# Substitutions in a minibinder against an anti-sigma factor antagonist

The target is the anti-sigma factor antagonist from Desulfacinum.

Target sequence: MGIRLDWNEDGAVSVAIEGRLDLETVPGIRKELLKAFKKRRPTEVVVDLEGIGRMDTAGVALLVELRNLVSGKGGSWRLERVSESVMKMLELARLDILADAGADHGRN

Starting binder sequence: MVRFKDLSEEEKSEWIREGQYLRLKLLRIMVRNRKKELRKIKDPEEKRRLRREFRDFLREDREYPRKRHGKYLNPYEEFIDALEEDFEKD

Here is the predicted structure of the unmutated complex.
């Protein structure tokens, strides 16, 4: 199914990714996102992963690249609706791309 | 958006190559960071356990794309192999 971008008036964007985020889909998704962000620079990016059925390290690489791109230009970044399996992969990778928008329900 | 399944075989090969390059870039960072973390661990049993955990992750991560996309050349395979070997030496 791919990606969906929902912009608001303040320049924040919600990026919903559905299906696979892996070696097979990442190059296409990357191209679309880079094109969109070149056309309009977001001040805040929220990546919604609820629709992800499979993710591999190519998928993680894309998320890291997007976080770096957004943060490097002074924008804010977070992930939401991250499944347990994806969460474990991100934690194992020792990357600091995990963020909840202040909603920490005792997961500490 | 163009889907992988709609590509010619030549285009699929190029698409896989691009994805593998992205994987290699990430894996380099992950290996570097994990080696730094392991050097700080004082308990030898904990260090060995965490090293084994990451090694198993690298192996599994490599097997999945090989199984699914093995017919497409991965020009970065030797570099990915070297990262895994380098990690095991440490």
């Amino acid at each position: 199914m791919g990606i969906r971008l929902d912009w608001n008036e303040d320049g924040a964007v919600s990026v919903a990714i559905e299906g696979r985020l892996d070696l097979e889909t990442v190059p296409g998704i990357r191209k679309e996102l880079l094109k969109a962000f070149k056309k309009r620079r977001p001040t805040e990016v929220v990546v919604d992963l609820e629709g992800i059925g499979r993710m591999d390290t190519a998928g993680v690489a894309l998320l890291v690249e997007l976080r770096n791109l957004v943060s490097g230009k002074g924008g804010s970044w977070r992930l939401e609706r991250v499944s347990e399996s994806v969460m474990k992969m991100l934690e194992l990778a020792r990357l600091d791309i995990l963020a909840d928008a202040g909603a920490d329900h005792g997961r500490n | 958006m163009v889907r992988f399944k709609d590509l010619s075989e030549e285009e699929k090969s190029e698409w896989i190559r691009e994805g593998q390059y992205l994987r290699l870039k990430l894996l380099r960072i992950m290996v570097r960071n994990r080696k730094k973390e392991l050097r700080k661990i004082k308990d030898p049993e904990e260090k060995r356990r965490l090293r084994r955990e990451f090694r198993d992750f690298l192996r599994e991560d490599r097997e999945y794309p090989r199984k699914r996309h093995g017919k497409y050349l991965n020009p970065y395979e030797e570099f990915i192999d070297a990262l895994e070997e380098d990690f095991e030496k440490d």

All structures and binding effects here are computed, not measured, and may be mistaken.

## 1. R3K

Problem: What does R3K do in the binder's opening loop?

Solution: It is predicted to be tolerated, and the starting design remains the running best. Neither arginine nor lysine makes a lasting target contact here.

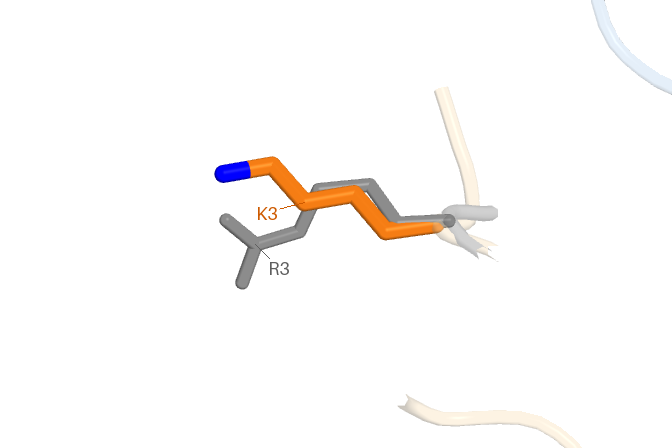
R3K, with the old side chain gray and the new one orange; target residues, blue in other close-ups, are too distant to be drawn. These views use one predicted model apiece and draw its polar contacts as dashes; the text follows the consensus of the predictions, so the two can differ.

## 2. P65S

Problem: How does P65S, in the binder's second helix, affect binding?

Solution: The variant is predicted to bind more tightly and becomes the running best. Both residues only graze target Leu23. Elsewhere, binder Tyr64 gains a hydrogen bond to target Asp22 and contact with target Asp56, and binder Glu53 forms a salt bridge with target Arg94, though binder Arg23 loses some packing. Removing proline may let the helix settle better.

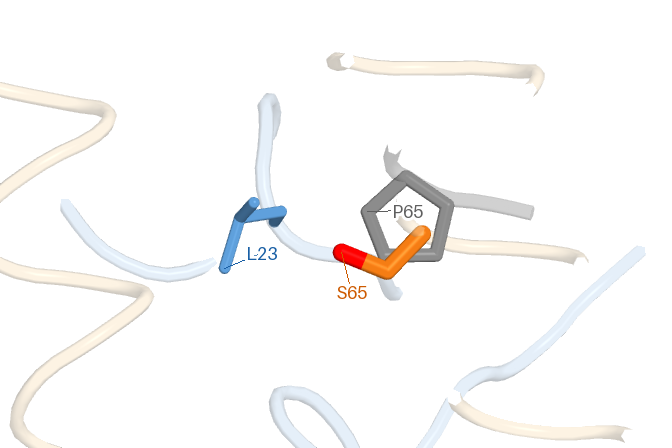
P65S beside target Leu23.

## 3. R3K

Problem: What does R3K do with P65S in place?

Solution: Predicted binding is again unchanged, so arginine stays. Either positive side chain only brushes target Met1, suggesting that this position contributes little.

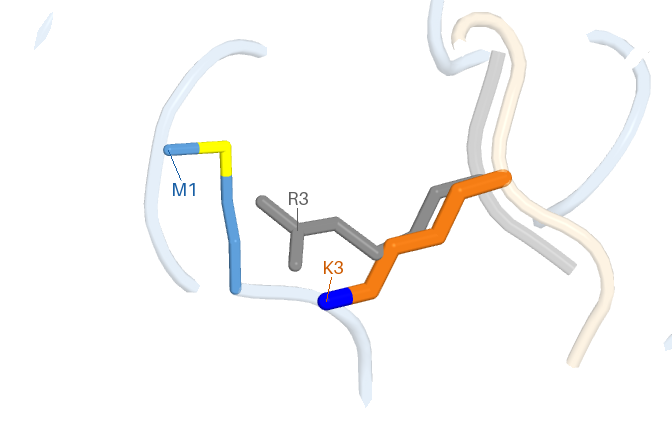
R3K beside target Met1.

## 4. R34F

Problem: What follows when R34F puts an aromatic ring in the first helix?

Solution: The substitution is predicted to be tolerated but is not kept. Phenylalanine still rests against target Arg94. It gives up a hydrogen bond to the backbone of target Leu92 but also removes a close pairing of positive charges, and these effects may cancel.

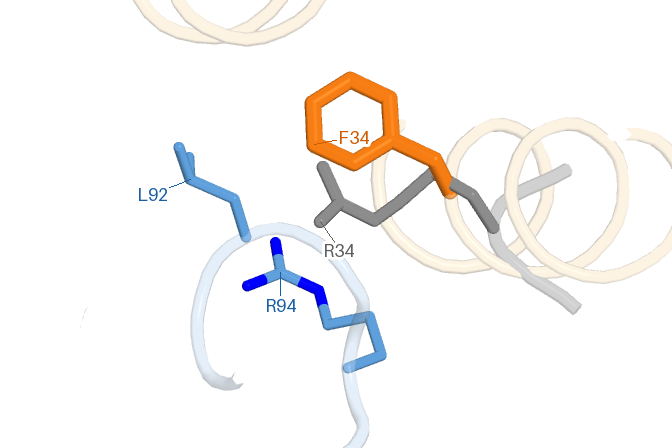
R34F with target Leu92 and Arg94.

## 5. D61E

Problem: Does lengthening an acidic side chain in the second helix, through D61E, matter?

Solution: Yes, this variant is predicted to bind more weakly. Glutamate keeps aspartate's hydrogen bonds to target Thr57 and adds a salt bridge to target Arg54, but it also approaches the negative target Asp56. Repulsion or a poorer fit of the longer chain may outweigh the gain.

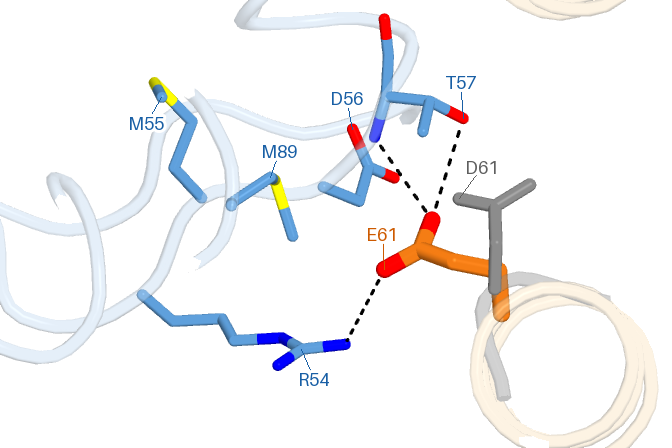
D61E with target Arg54, Met55, Asp56, Thr57 and Met89.

## 6. R68K

Problem: How does R68K, a swap of positive residues in the second helix, fare?

Solution: It is predicted to be neutral, and the running best stands. Lysine adds contact with target Arg20 but, like arginine, places a positive charge beside it, so any repulsion probably persists.

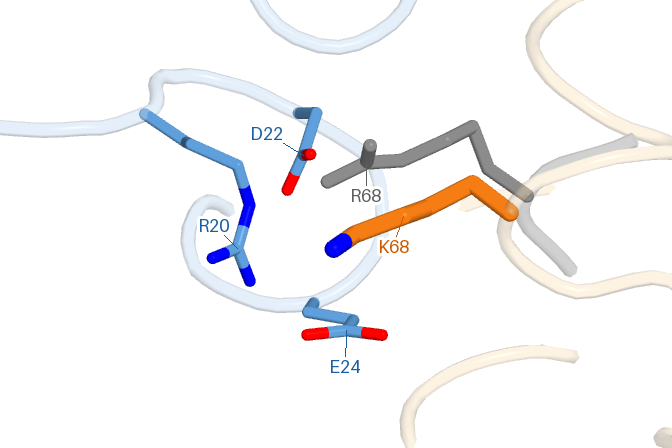
R68K with target Arg20, Asp22 and Glu24.

## 7. D61Q

Problem: What happens when D61Q replaces the binder's aspartate with an uncharged amide?

Solution: The change is predicted to be damaging. Glutamine still hydrogen-bonds to target Thr57 but loses the bond to its backbone. Since glutamate and glutamine are both longer than aspartate and both fare worse, short reach seems to matter here.

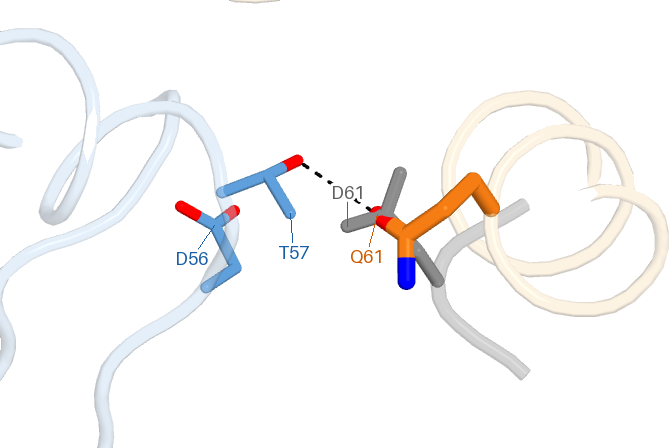
D61Q with target Asp56 and Thr57.

## 8. E37M

Problem: What is the effect of E37M in the first helix?

Solution: Predicted binding stays about level, and glutamate is retained. Its salt bridge with target Arg94 gives way to a glancing contact from methionine. That pairing appears dispensable, though renewed packing by binder Arg23 against target Thr57 and Ala58 may compensate.

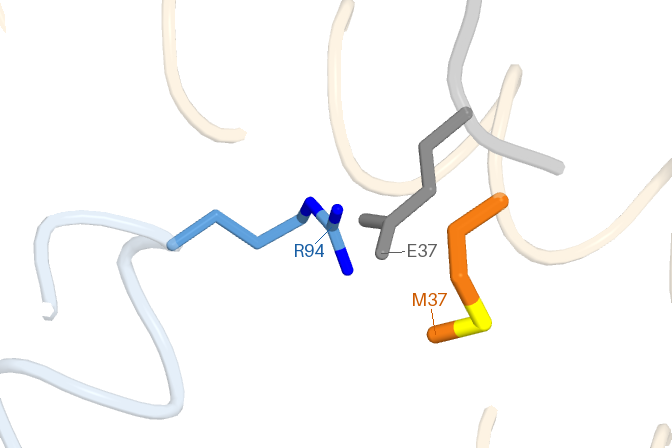
E37M beside target Arg94.

## 9. E18K

Problem: How does the first helix respond to the charge reversal E18K?

Solution: Weaker binding is predicted. Both residues only skim target Pro27, so direct contacts do not explain the result. Binder Glu18 does form a salt bridge with target Arg30 in the starting model, which suggests that lysine brings an unsuitable charge to this area.

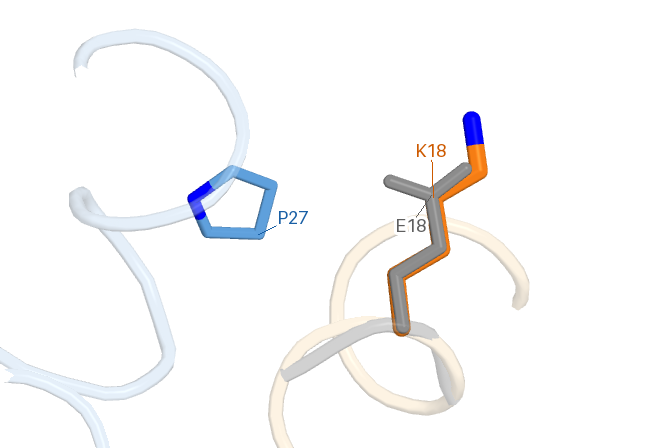
E18K beside target Pro27.

## 10. L22Y

Problem: What comes of L22Y, which enlarges a side chain on the first helix?

Solution: This variant is predicted to bind more weakly. Tyrosine lies against target Arg30, as leucine does, and adds a hydrogen bond to it. The extra bond may not repay the cost of fitting a rigid ring into leucine's space.

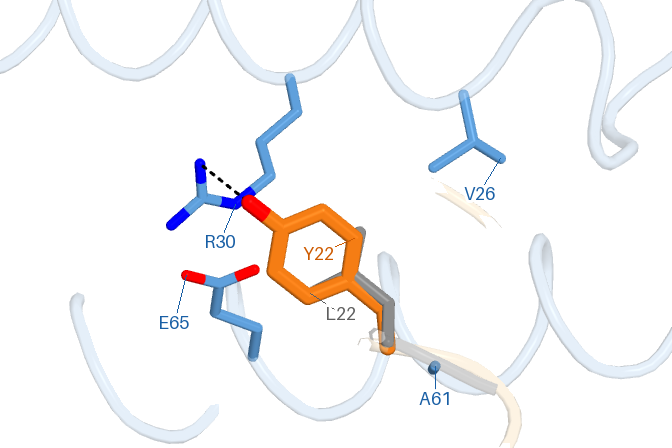
L22Y with target Val26, Arg30, Ala61 and Glu65.

## 11. Q20E

Problem: Does adding a negative charge to the first helix with Q20E alter binding?

Solution: The substitution is predicted to be tolerated, without displacing the running best. Glutamine and glutamate are similar in shape and both lean on target Leu23, a contact that probably depends little on charge.

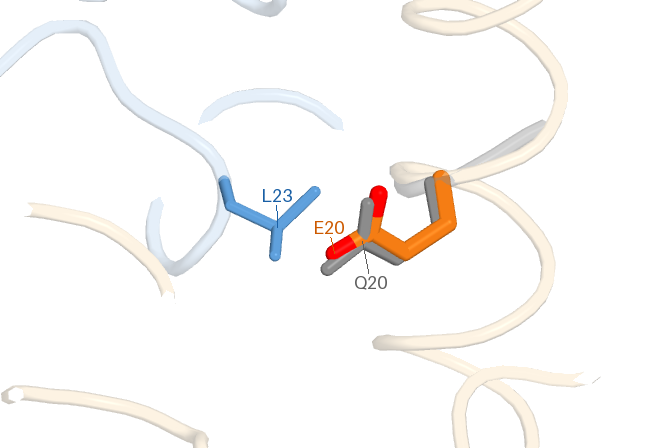
Q20E beside target Leu23.

## 12. F54I

Problem: What does F54I, trading a ring for a branched chain in the second helix, do?

Solution: It is predicted to be damaging. Phenylalanine has only marginal contact with target Leu92, and isoleucine has no lasting contact at all. Binder Asp61 also loses its hydrogen bond to the backbone of target Thr57, so the ring may act indirectly by holding the helix in position.

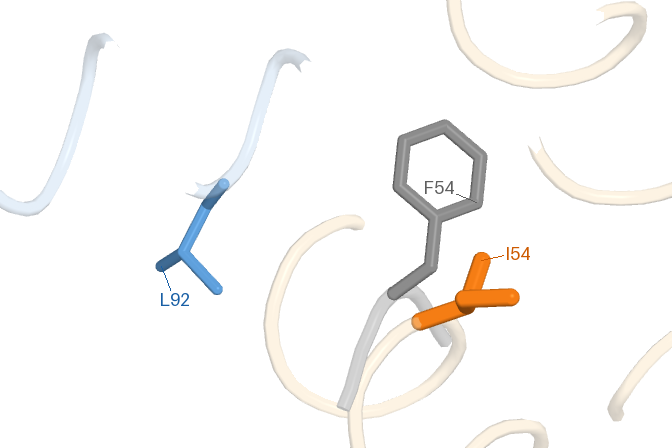
F54I beside target Leu92.

## 13. L50D

Problem: What happens when L50D makes a hydrophobic position in the second helix acidic?

Solution: No real change in binding is predicted, and leucine stays. Aspartate turns a faint contact with target Arg94 into a salt bridge, while binder Glu53 loses its own bridge to that residue. One pairing may simply replace the other.

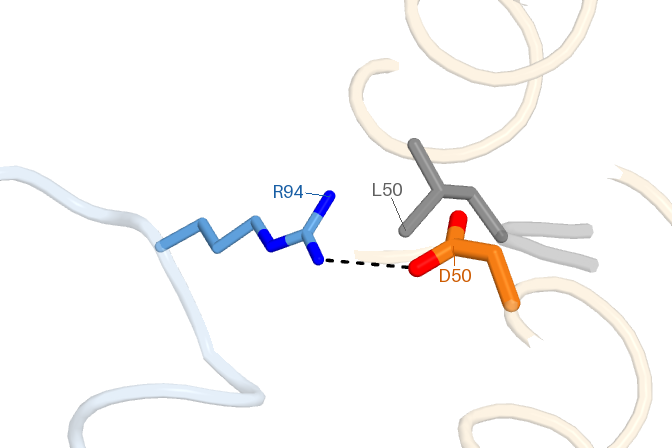
L50D beside target Arg94.

## 14. G19W

Problem: How does G19W, in the first helix, compare with the running best?

Solution: It is predicted to bind far more weakly. Glycine sits just within reach of target Leu23, Pro27 and Ala58, whereas tryptophan presses against target Leu23, Val26, Pro27 and Arg30. Binder Trp15 and Gln20 both lose packing, and binder Arg23 loses its hydrogen bond to target Thr57. The bulky ring probably wedges the helix away from a close fit.

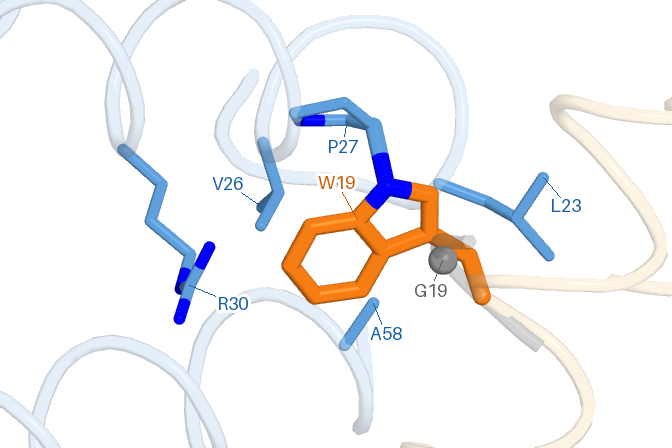
G19W with target Leu23, Val26, Pro27, Arg30 and Ala58.

## 15. L22V

Problem: What does a smaller side chain do at binder position 22, as in L22V?

Solution: The substitution is predicted to be severely damaging. Valine loses leucine's contact with target Arg30 and only grazes target Ala61. It is also less suited to helices. Together with the tyrosine result, this suggests that the site favors leucine's particular length and shape.

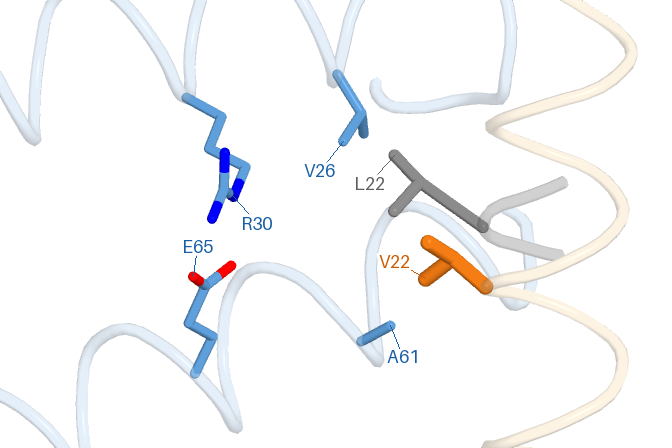
L22V with target Val26, Arg30, Ala61 and Glu65.

## 16. F57L

Problem: How does F57L, in the second helix, fare?

Solution: It is predicted to be tolerated, though it is not carried forward. Leucine keeps the hydrophobic contacts with target Met89 and Leu92 but loses target Thr57, which binder Leu27 now touches. This patch seems to accept a nonpolar side chain with or without a ring.

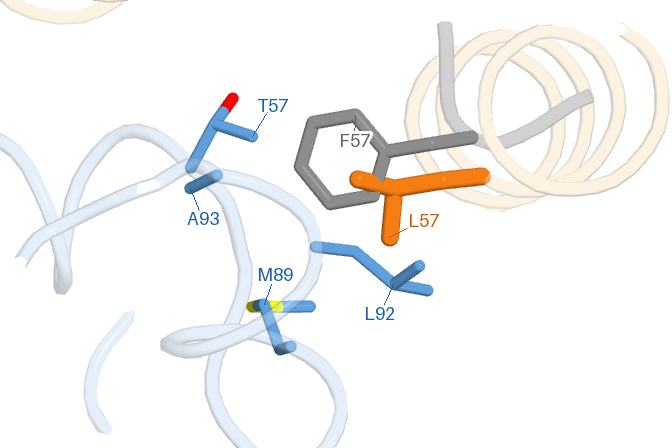
F57L with target Thr57, Met89, Leu92 and Ala93.

## 17. M30F

Problem: What results from M30F, an exchange of hydrophobic residues in the first helix?

Solution: The variant is predicted to bind more weakly. Methionine reaches both Ala93 and Leu95 on the target, while phenylalanine keeps only the former. A flexible chain probably follows this surface better than a flat ring.

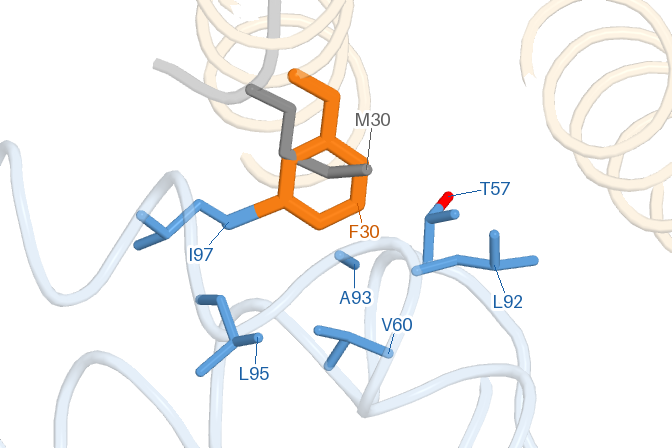
M30F with target Thr57, Val60, Leu92, Ala93, Leu95 and Ile97.

## 18. H69Q

Problem: What is the effect of H69Q in the second helix?

Solution: It is predicted to be advantageous and joins P65S in the running best. Glutamine keeps histidine's hydrogen bond and packing with target Glu24 but drops the contact with target Leu23. Binder Arg23 and Leu27 gain contacts with target Ala58 and Thr57, respectively, so the flexible amide may allow better seating nearby. The salt bridge from binder Glu53 to target Arg94 disappears, as it does in many neutral and weaker variants, making it a poor guide to outcome.

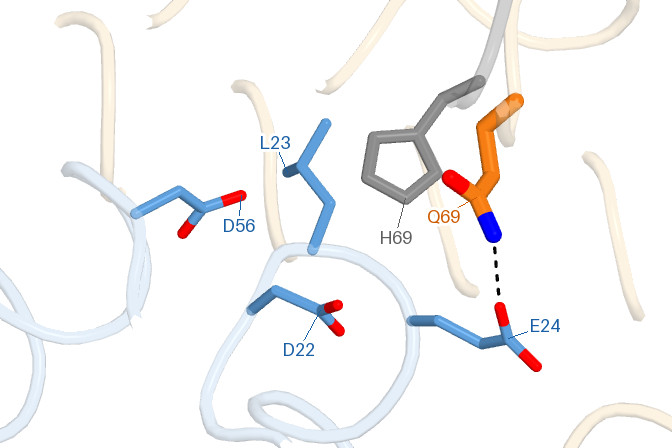
H69Q with target Asp22, Leu23, Glu24 and Asp56.

## What this target wants from a binder

The best design overall carries P65S and H69Q. It is predicted to bind more tightly than the starting design, and its interface is modelled with confidence.

Final binder sequence: MVRFKDLSEEEKSEWIREGQYLRLKLLRIMVRNRKKELRKIKDPEEKRRLRREFRDFLREDREYSRKRQGKYLNPYEEFIDALEEDFEKD

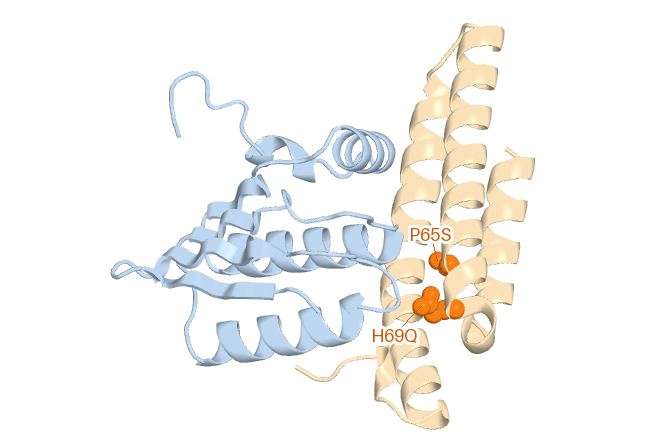
The final complex, with the target pale blue, the binder pale orange and the side chains changed by P65S and H69Q as orange spheres.

On the binder's first helix, the predictions favor a close fit: tiny Gly19 near target Leu23 and Pro27, Leu22 against target Arg30, and flexible Met30 by target Ala93. They also prefer glutamate to lysine at binder position 18, near target Arg30.

On the second helix, they favor short Asp61 for hydrogen bonding to target Thr57, a hydrophobic residue at position 57 against target Met89 and Leu92, and Gln69 beside target Glu24. Binder Phe54 and serine in place of Pro65 are favored too, probably for structural support.

The predictions argue against bulk at binder position 19, tyrosine or valine at 22, a ring at 30 and longer side chains at 61. Individual salt bridges to target Arg94 appear to matter little, and an added contact is no assurance of tighter predicted binding.